Target, a plasmid maintenance system antidote protein: MKMHNPPHPGEMIEGILEDLDLGIRELARALNVAPSTVQRLVSCHSAVSPEMAVKLAAVLGSTPAMWLRLQAAYDLGKAEENIDISNLTKLYKPDPVSLHN

Starting nanobody (VHH): QVQLQESGGGLVQAGGSLRLSCTTSGFTFSLPIMSWFRQAPGEEREFVGAIFGKAGYTDYADSVKGRFTISRDNAKNTFYLQMNSLKTEDTAVYYCAAARFLGSFDYSAESFQYWGQGTQVTVSS

Folding the sequences together gives this model.
């Protein structure tokens, strides 16, 4: 089952900051990045890189893998909305040996 | 005070459907992870699925994928578990639970701080 309208990781970051009563500058200091880097993440104008996922997990919790899964789900959802596959050719065919069950 | 209340449990025949509701109130944090767990007699609580984020990202245990759907109605502060194609193995007490996406989070029961009282689902053959 595919996700529909998965959240950008920036949405989760924004919610966490609200809960902690912290701002962009406090998070940027904790991540050792520029405030503009955090602003772009929270506003969903940049993606969570693997490096940023490690930092976010260390600073805000969860795991780097979970942060990356959120980003991948968002990117996949956007691609599926924007990509028309009706004109693509299916090359994969079931392996006849694997179909004996 | 955070409160979670399940409803909608009952007896249903295998192959049937049932919809559970969890009414929520009192959250002091903005983006709770809302989850369903279940517990059969003599077993530990088992993750069923979760919904979180403003857009409603959902994730499910493999045993229920394709059969169960989590949704929510923010206007009613309620989230739902739609259970289709029920099997006798789905018989359990179903719990709604809530967590924050802070600290060490995974889908284990230990990551969830807030729990409902549970509703019994019984699937007969």
């Amino acid at each position: 089952m595919k996700m529909h309208n998965p959240p950008h990781p920036g949405e989760m970051i924004e919610g966490i900051l609200e809960d902690l009563d912290l701002g962009i500058r406090e998070l940027a200091r904790a991540l050792n990045v520029a405030p503009s880097t955090v602003q772009r993440l929270v506003s969903c104008h940049s993606a969570v890189s693997p490096e940023m996922a490690v930092k976010l997990a260390a600073v805000l919790g969860s795991t780097p893998a979970m942060w990356l899964r959120l980003q991948a789900a968002y990117d996949l959802g956007k691609a599926e909305e924007n990509i028309d596959i009706s004109n693509l050719t299916k090359l994969y065919k079931p392996d006849p040996v694997s179909l004996h069950n | 005070q955070v409160q979670l209340q399940e409803s909608g449990g009952g007896l249903v025949q295998a192959g049937g459907s049932l919809r559970l509701s969890c009414t929520t109130s009192g959250f002091t944090f903005s983006l709770p992870i809302m989850s369903w767990f279940r517990q059969a007699p003599g077993e530990e609580r088992e993750f069923v699925g979760a919904i979180f984020g403003k857009a409603g990202y959902t994730d499910y245990a493999d045993s229920v994928k394709g059969r169960f759907t989590i949704s929510r109605d923010n206007a009613k502060n309620t989230f739902y578990l739609q259970m289709n194609s029920l099997k006798t193995e789905d018989t359990a007490v179903y719990y709604c639970a809530a967590a924050r996406f802070l600290g060490s989070f995974d889908y284990s029961a230990e990551s969830f701080q807030y729990w409902g009282q549970g509703t019994q689902v019984t699937v007969s053959s």

The site on the target was largely helical. It offered nonpolar surface at Met12, Gly15, Ile16, Leu60, Met66, Trp67, Leu70 and Ala73, and charges at Glu18, Asp19 and Arg69, with loops contributing Asn5 to Pro7 and Gly61 to Thr63. All structures and outcomes here were computed, not measured. Numbering is sequential along each chain and follows no antibody scheme, and every change was made to the binder.

The first variant had valine in place of Arg100, leucine in place of Phe101 and arginine in place of Gly103, all in CDR3. The starting nanobody had no reliable placement on the target, so its residues had no assignable contacts. The variant ranked lower, and moving the positive charge along the loop left the placement unresolved.

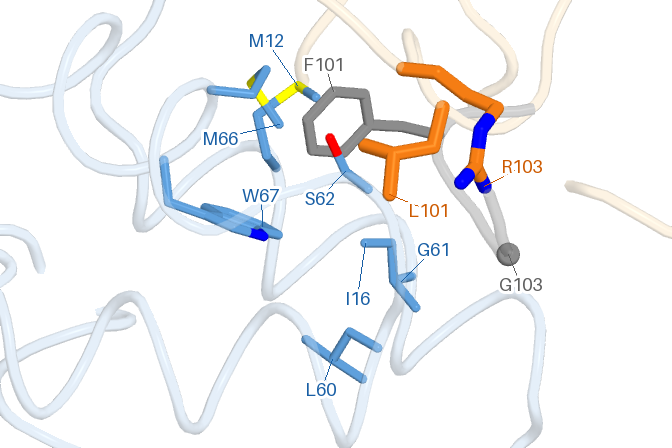
Leucine in place of Phe101 and arginine in place of Gly103 near target Met12 and Trp67, with old side chains gray, new ones orange and target residues blue. Each close-up shows one of several predicted models, with close polar atoms joined by dashes; the text follows the consensus of the predictions, so the two can differ.

Tryptophan in place of Phe29, lysine in place of Gly53 and tyrosine in place of Phe105 added bulk to all three CDRs. This was predicted to be damaging, with no dependable structure to show why.

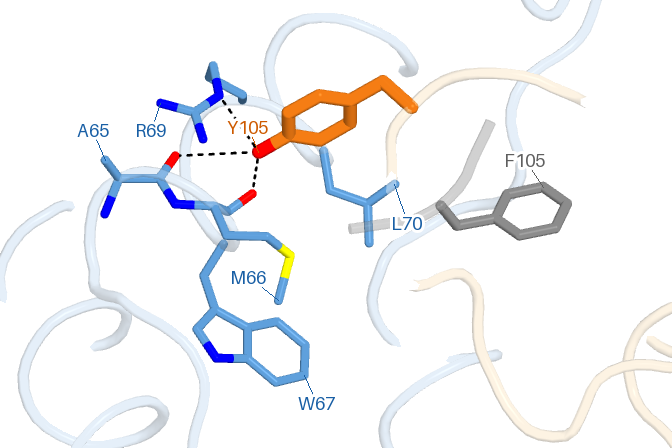
Tyrosine in place of Phe105 near target Met66 and Arg69, with the old binder overlaid on the new pose.

Next came leucine in place of Phe29 and aspartate in place of Ser30 in CDR1, with glycine in place of Phe101 in CDR3. Predicted binding weakened. Losing two aromatic rings may have removed useful nonpolar surface, but the geometry was too uncertain to tell.

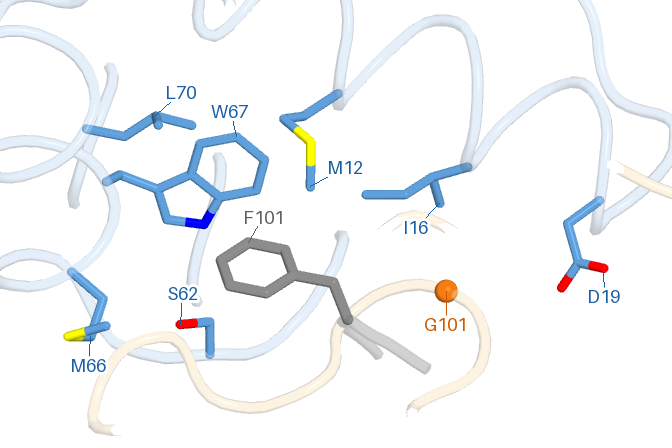
Glycine in place of Phe101, with target Met12, Met66 and Trp67.

In CDR2, leucine in place of Phe52, isoleucine in place of Gly53 and glycine in place of Tyr57 took away two rings and added branched side chains. The variant ranked below the start and had no trustworthy contacts to interpret.

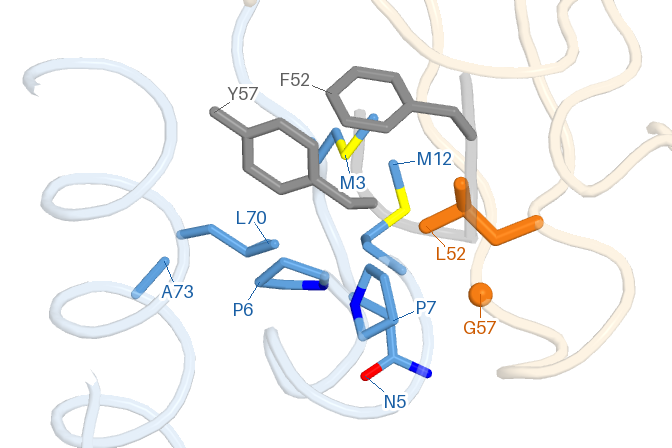
Leucine in place of Phe52 and glycine in place of Tyr57, with target Pro7, Met12 and Leu70.

Three phenylalanines were exchanged together, with asparagine in place of Phe52, tyrosine in place of Phe101 and methionine in place of Phe105. This more polar set was predicted to weaken binding, and the nanobody's position remained unclear.

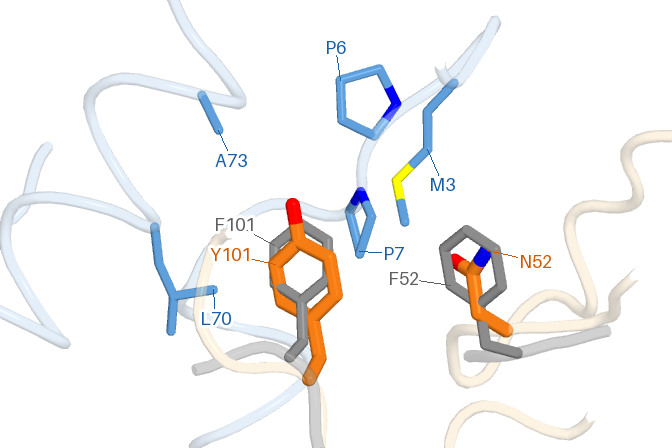
Tyrosine in place of Phe101 and asparagine in place of Phe52 near target Pro7 and Leu70, with the old binder overlaid on the new pose.

Another variant combined phenylalanine in place of Gly53, lysine in place of Tyr57, tyrosine in place of Phe101 and arginine in place of Leu102. It ranked about level with the start and was not kept, although it did adopt a defined pose. Phe53 lay against target Pro7, Met12 and Gly15, while Lys57 ran along target Asn5 to Pro7 and hydrogen-bonded to the Pro6 backbone. Tyr101 touched target Ile16 and Leu60, bonding to the Leu60 backbone and, through its own backbone, to target Asp19. Arg102 had no consistent partner. Plausible contacts were evidently not enough to raise the ranking.

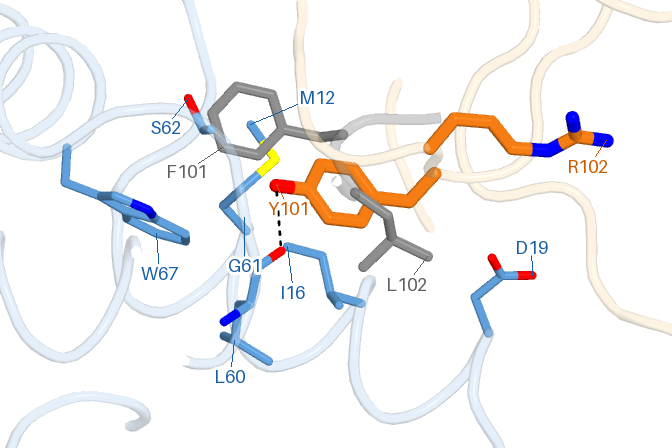
Tyrosine in place of Phe101 and arginine in place of Leu102, with target Ile16, Asp19 and Leu60.

Tyrosine in place of Phe101 was then combined with methionine in place of Gly53, serine in place of Ala55 and methionine in place of Thr58. The set was predicted to be damaging. No clear pose emerged, so the tyrosine did not guarantee one.

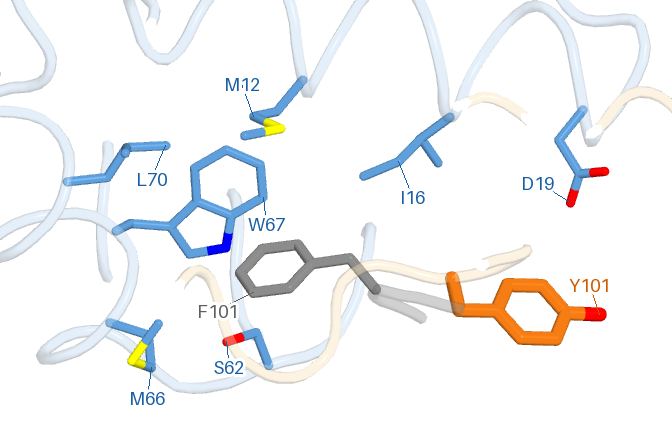
Tyrosine in place of Phe101, with target Met12, Ile16 and Trp67.

Isoleucine in place of Leu31 in CDR1 accompanied leucine in place of Arg100, lysine in place of Leu102 and histidine in place of Phe105 in CDR3. The ranking fell, and the modelled complex was too doubtful to suggest a cause.

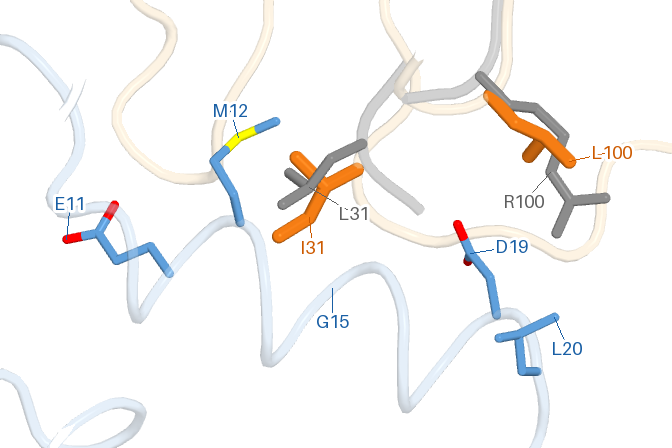
Isoleucine in place of Leu31 and leucine in place of Arg100, with target Met12, Gly15 and Asp19.

With arginine in place of Phe29, isoleucine in place of Gly53, asparagine in place of Phe101 and phenylalanine in place of Leu102, a CDR3 ring effectively moved one position along. Binding was predicted to weaken, again without a settled orientation.

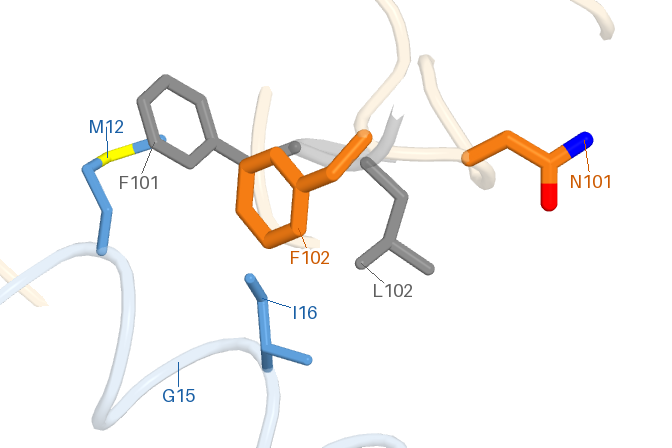
Asparagine in place of Phe101 and phenylalanine in place of Leu102 near target Met12, Gly15 and Ile16, with the old binder overlaid on the new pose.

The next variant carried threonine in place of Leu31, leucine in place of Met34, proline in place of Ala55 and lysine in place of Phe105. These were predicted to be tolerated, with no real gain or loss. The interface stayed undefined, and the start remained the working design.

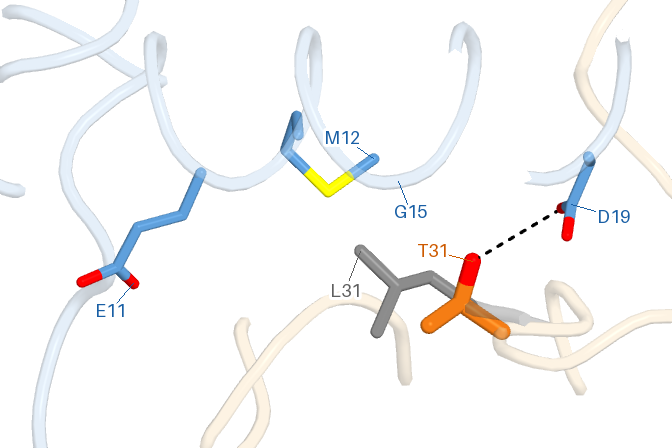
Threonine in place of Leu31, with target Glu11, Met12, Gly15 and Asp19.

Threonine in place of Leu31 returned alongside isoleucine in place of Phe52 and arginine in place of Leu102, one change per CDR. This variant ranked far higher and became the working design. In its well-defined pose, Thr31 rested against target Met12 and Gly15, and Ile52 also met Met12. Arg102 only grazed target Ile16, Leu20 and Leu60 to Ser62.

Glycine leaves a shallow spot on a helix, and smaller binder side chains may have allowed a closer approach around target Gly15. Thr31 and Arg102 had each appeared before without a gain, so Ile52 or the combination may have mattered, but no variant separated them.

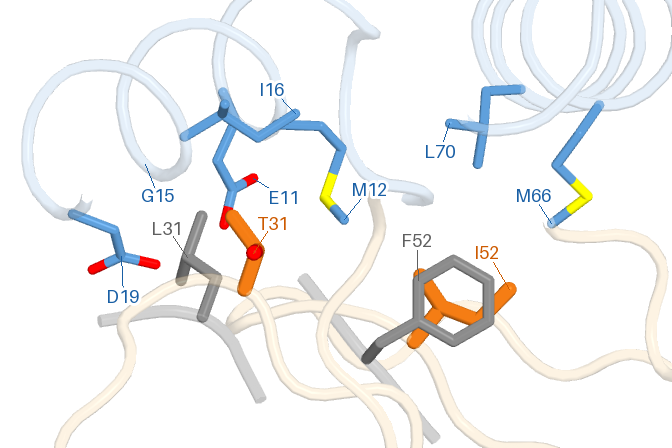
Threonine in place of Leu31 and isoleucine in place of Phe52, with target Met12, Gly15 and Ile16.

On that background came proline in place of Thr31, arginine in place of Gly53, glutamine in place of Thr58 and leucine in place of Phe101. Thr31 had touched target Met12 and Gly15, Gly53 had skimmed Met12, and Thr58 had lacked a regular partner. Phe101 had nestled among target Met12, Ser62, Met66, Trp67 and Leu70. The changes were predicted to be severely damaging, and the defined pose was lost. Leucine may have filled that hydrophobic patch less well than a broad ring, though proline could also have distorted CDR1.

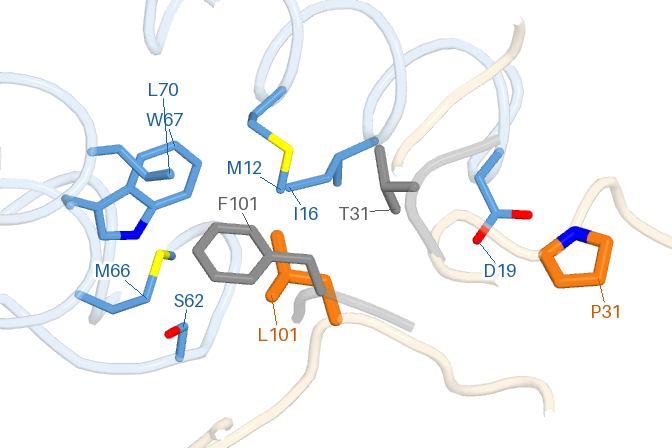
Leucine in place of Phe101 and proline in place of Thr31, with target Met12, Met66, Trp67 and Leu70.

Another set put leucine in place of Ser30, histidine in place of Lys54, glutamate in place of Tyr57 and serine in place of Arg102. Ser30 had sat against target Gly15 and hydrogen-bonded to target Asp19 through both side chain and backbone. Tyr57 had covered target Pro7, Leu70 and Ala73, whereas Arg102 had made only light contacts and Lys54 no lasting ones. Predicted binding weakened sharply, leaving no reliable pose. Likely costs were the missing serine hydroxyl and a carboxylate facing nonpolar surface.

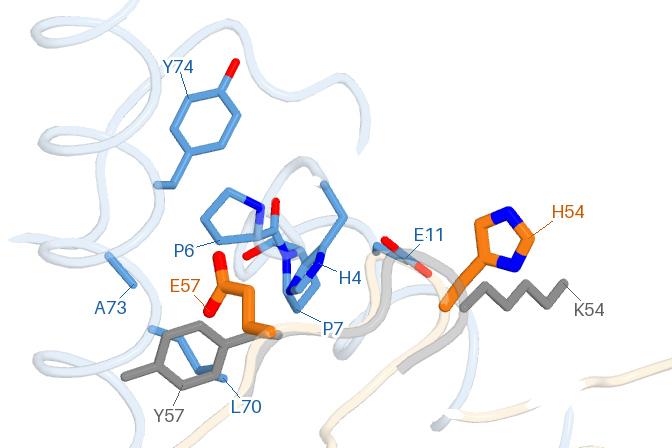
Glutamate in place of Tyr57 and histidine in place of Lys54 near target Pro7, Glu11 and Leu70, with the variant overlaid on the earlier pose.

Glutamine in place of Ser30, phenylalanine in place of Thr31 and isoleucine in place of Gly103 enlarged three small residues. The first two had faced target Met12, Gly15 and Asp19, and Gly103 had shared a backbone hydrogen bond with target Ser62. The variant ranked far lower and could not be placed with confidence. Crowding between CDR1 and the helix was a plausible cause, although the isoleucine may have contributed.

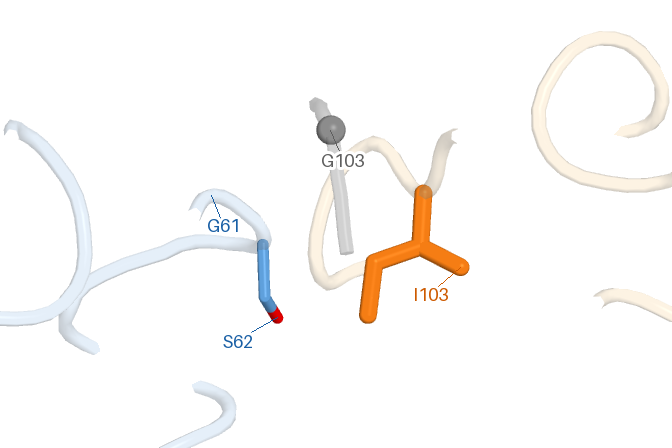
Isoleucine in place of Gly103 near target Gly61 and Ser62, with the variant overlaid on the earlier pose.

Valine in place of Thr58, glutamate in place of Arg102 and asparagine in place of Ser104 followed. Thr58 had made no stable contact, Arg102 had brushed the target around Ile16 and Leu60, and Ser104 had just reached target Ser62. The set was predicted to be highly damaging, and the pose became uncertain. Those light contacts hardly explained so large a drop, though Glu102 might have been repelled by target Asp19.

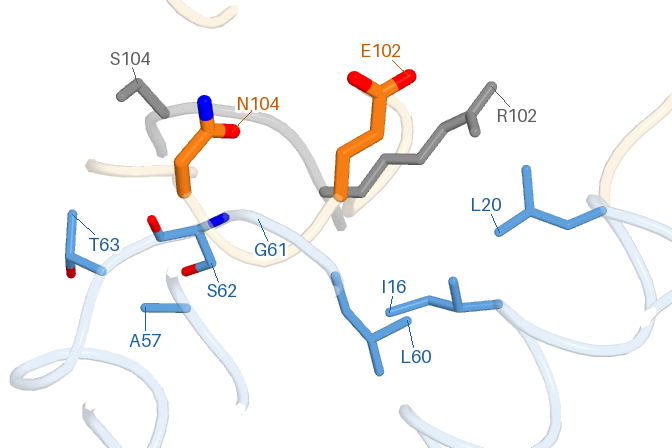
Glutamate in place of Arg102 and asparagine in place of Ser104 near target Ile16, Leu60 and Ser62, with the variant overlaid on the earlier pose.

Glycine in place of Ser30 was tried with valine in place of Thr58 and threonine in place of Ser104. Of the old residues, only Ser30 had been closely engaged, at target Gly15 and Asp19. The ranking dropped steeply, with no dependable new contacts. Glycine cannot supply a side-chain hydrogen bond, which again suggested a role for the hydroxyl. However, this variant and the previous one both carried Val58 and altered Ser104, so those changes remained suspects.

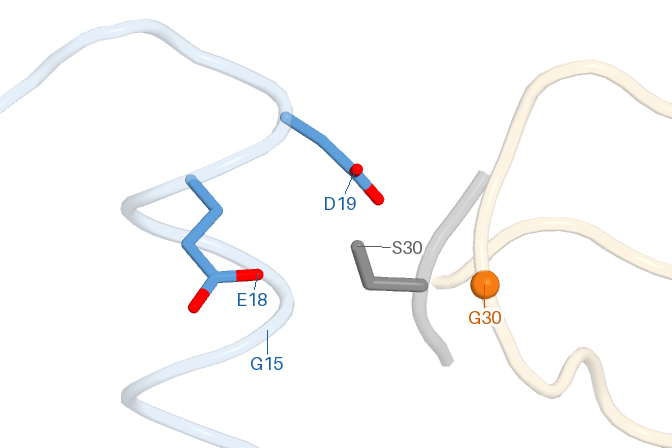
Glycine in place of Ser30 near target Gly15, Glu18 and Asp19, with the variant overlaid on the earlier pose.

Serine in place of Phe29, aspartate in place of Gly103 and lysine in place of Phe105 made CDR1 and CDR3 more polar. Phe29 had only grazed target Asp19, and Gly103 had bonded backbone to backbone with target Ser62. Phe105 had leaned on that serine while its backbone bonded to target Thr63. The changes were predicted to strengthen binding greatly, and all three entered the working design.

Ser29 now hydrogen-bonded to target Asp19, and Lys105 kept the backbone bond to target Thr63 while also lying against it. Asp103 had no persistent contact. Elsewhere, Thr31 and Arg102 settled against target Ile16 and Ala55 against target Asn5, while Ile52 lost its contact with target Met12. A hydroxyl suits a carboxylate better than a phenyl ring does, which may explain part of the gain, but the wider adjustment of the loops could have mattered as much.

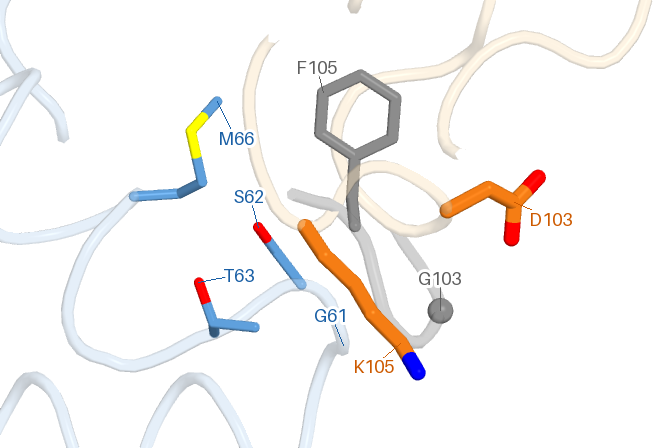
Lysine in place of Phe105 and aspartate in place of Gly103, with target Ser62, Thr63 and Met66.

Then came leucine in place of Met34, glycine in place of Ala55, proline in place of Arg102 and leucine in place of Ser104. Met34 had had no regular partner, while Ala55 had touched target Asn5 and bonded through its backbone to target Glu11. Arg102 had contacted target Ile16, formed a salt bridge with target Asp19 and paired backbones with target Ser62, to which the Ser104 backbone had also bonded. The variant was predicted to be advantageous and became the working design.

Pro102 gave up the salt bridge but retained the contacts with target Ile16 and Ser62. Leu104 kept its backbone bond and added contact with target Met66. Gly55 scarcely reached target Asn5, and Leu34 still had no steady partner. Proline may have stiffened CDR3 in a suitable shape while Leu104 covered more nonpolar surface, though neither was tested alone.

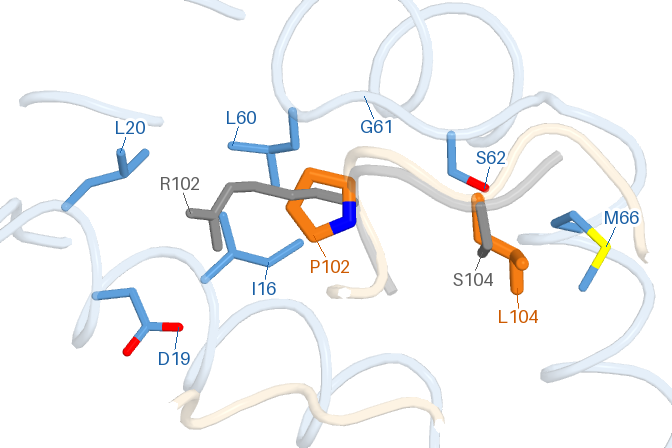
Proline in place of Arg102 and leucine in place of Ser104, with target Ile16, Asp19, Ser62 and Met66.

That variant was the best overall, ranking far above the start with a confidently predicted interface: QVQLQESGGGLVQAGGSLRLSCTTSGFTSSTPILSWFRQAPGEEREFVGAIIGKGGYTDYADSVKGRFTISRDNAKNTFYLQMNSLKTEDTAVYYCAAARFPDLKDYSAESFQYWGQGTQVTVSS

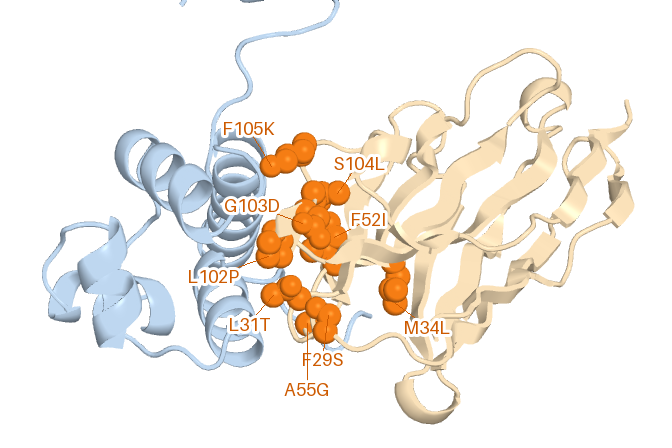
The whole final complex, with the target pale blue, the binder pale orange and side chains that differ from the start as orange spheres.

Against this target, the predictions favored small hydroxyl-bearing residues in CDR1. Ser29 and Ser30 both hydrogen-bonded to target Asp19, Ser30 also bonded to target Glu18, and Thr31 fitted against target Met12, Gly15 and Ile16. Aromatic rings suited the nonpolar surfaces, with Phe101 among target Met12, Met66, Trp67 and Leu70, and Tyr57 over target Pro6, Pro7 and Ala73.

In CDR3, the favored arrangement had binder positions 102, 104 and 105 making backbone hydrogen bonds to target Ser62 and Thr63, with a compact proline at 102 and a hydrophobic leucine at 104. Salt bridges joined binder Lys54 to target Glu18 and binder Asp59 to target Arg69, while Tyr107 lay against target Met66 and Arg69. Asp59 and Tyr107 were never varied, so their value rested on the model alone.

Because every variant bundled several changes, what to avoid was also an inference. The predictions argued against losing the Ser30 hydroxyl, putting a ring at binder position 31, removing the aromatic side chains at 57 or 101, and placing an acid at 102 near target Asp19. They favored small hydrogen-bond donors facing the target's acids, rings on its hydrophobic patches and a CDR3 backbone lying close along its Ser62 loop.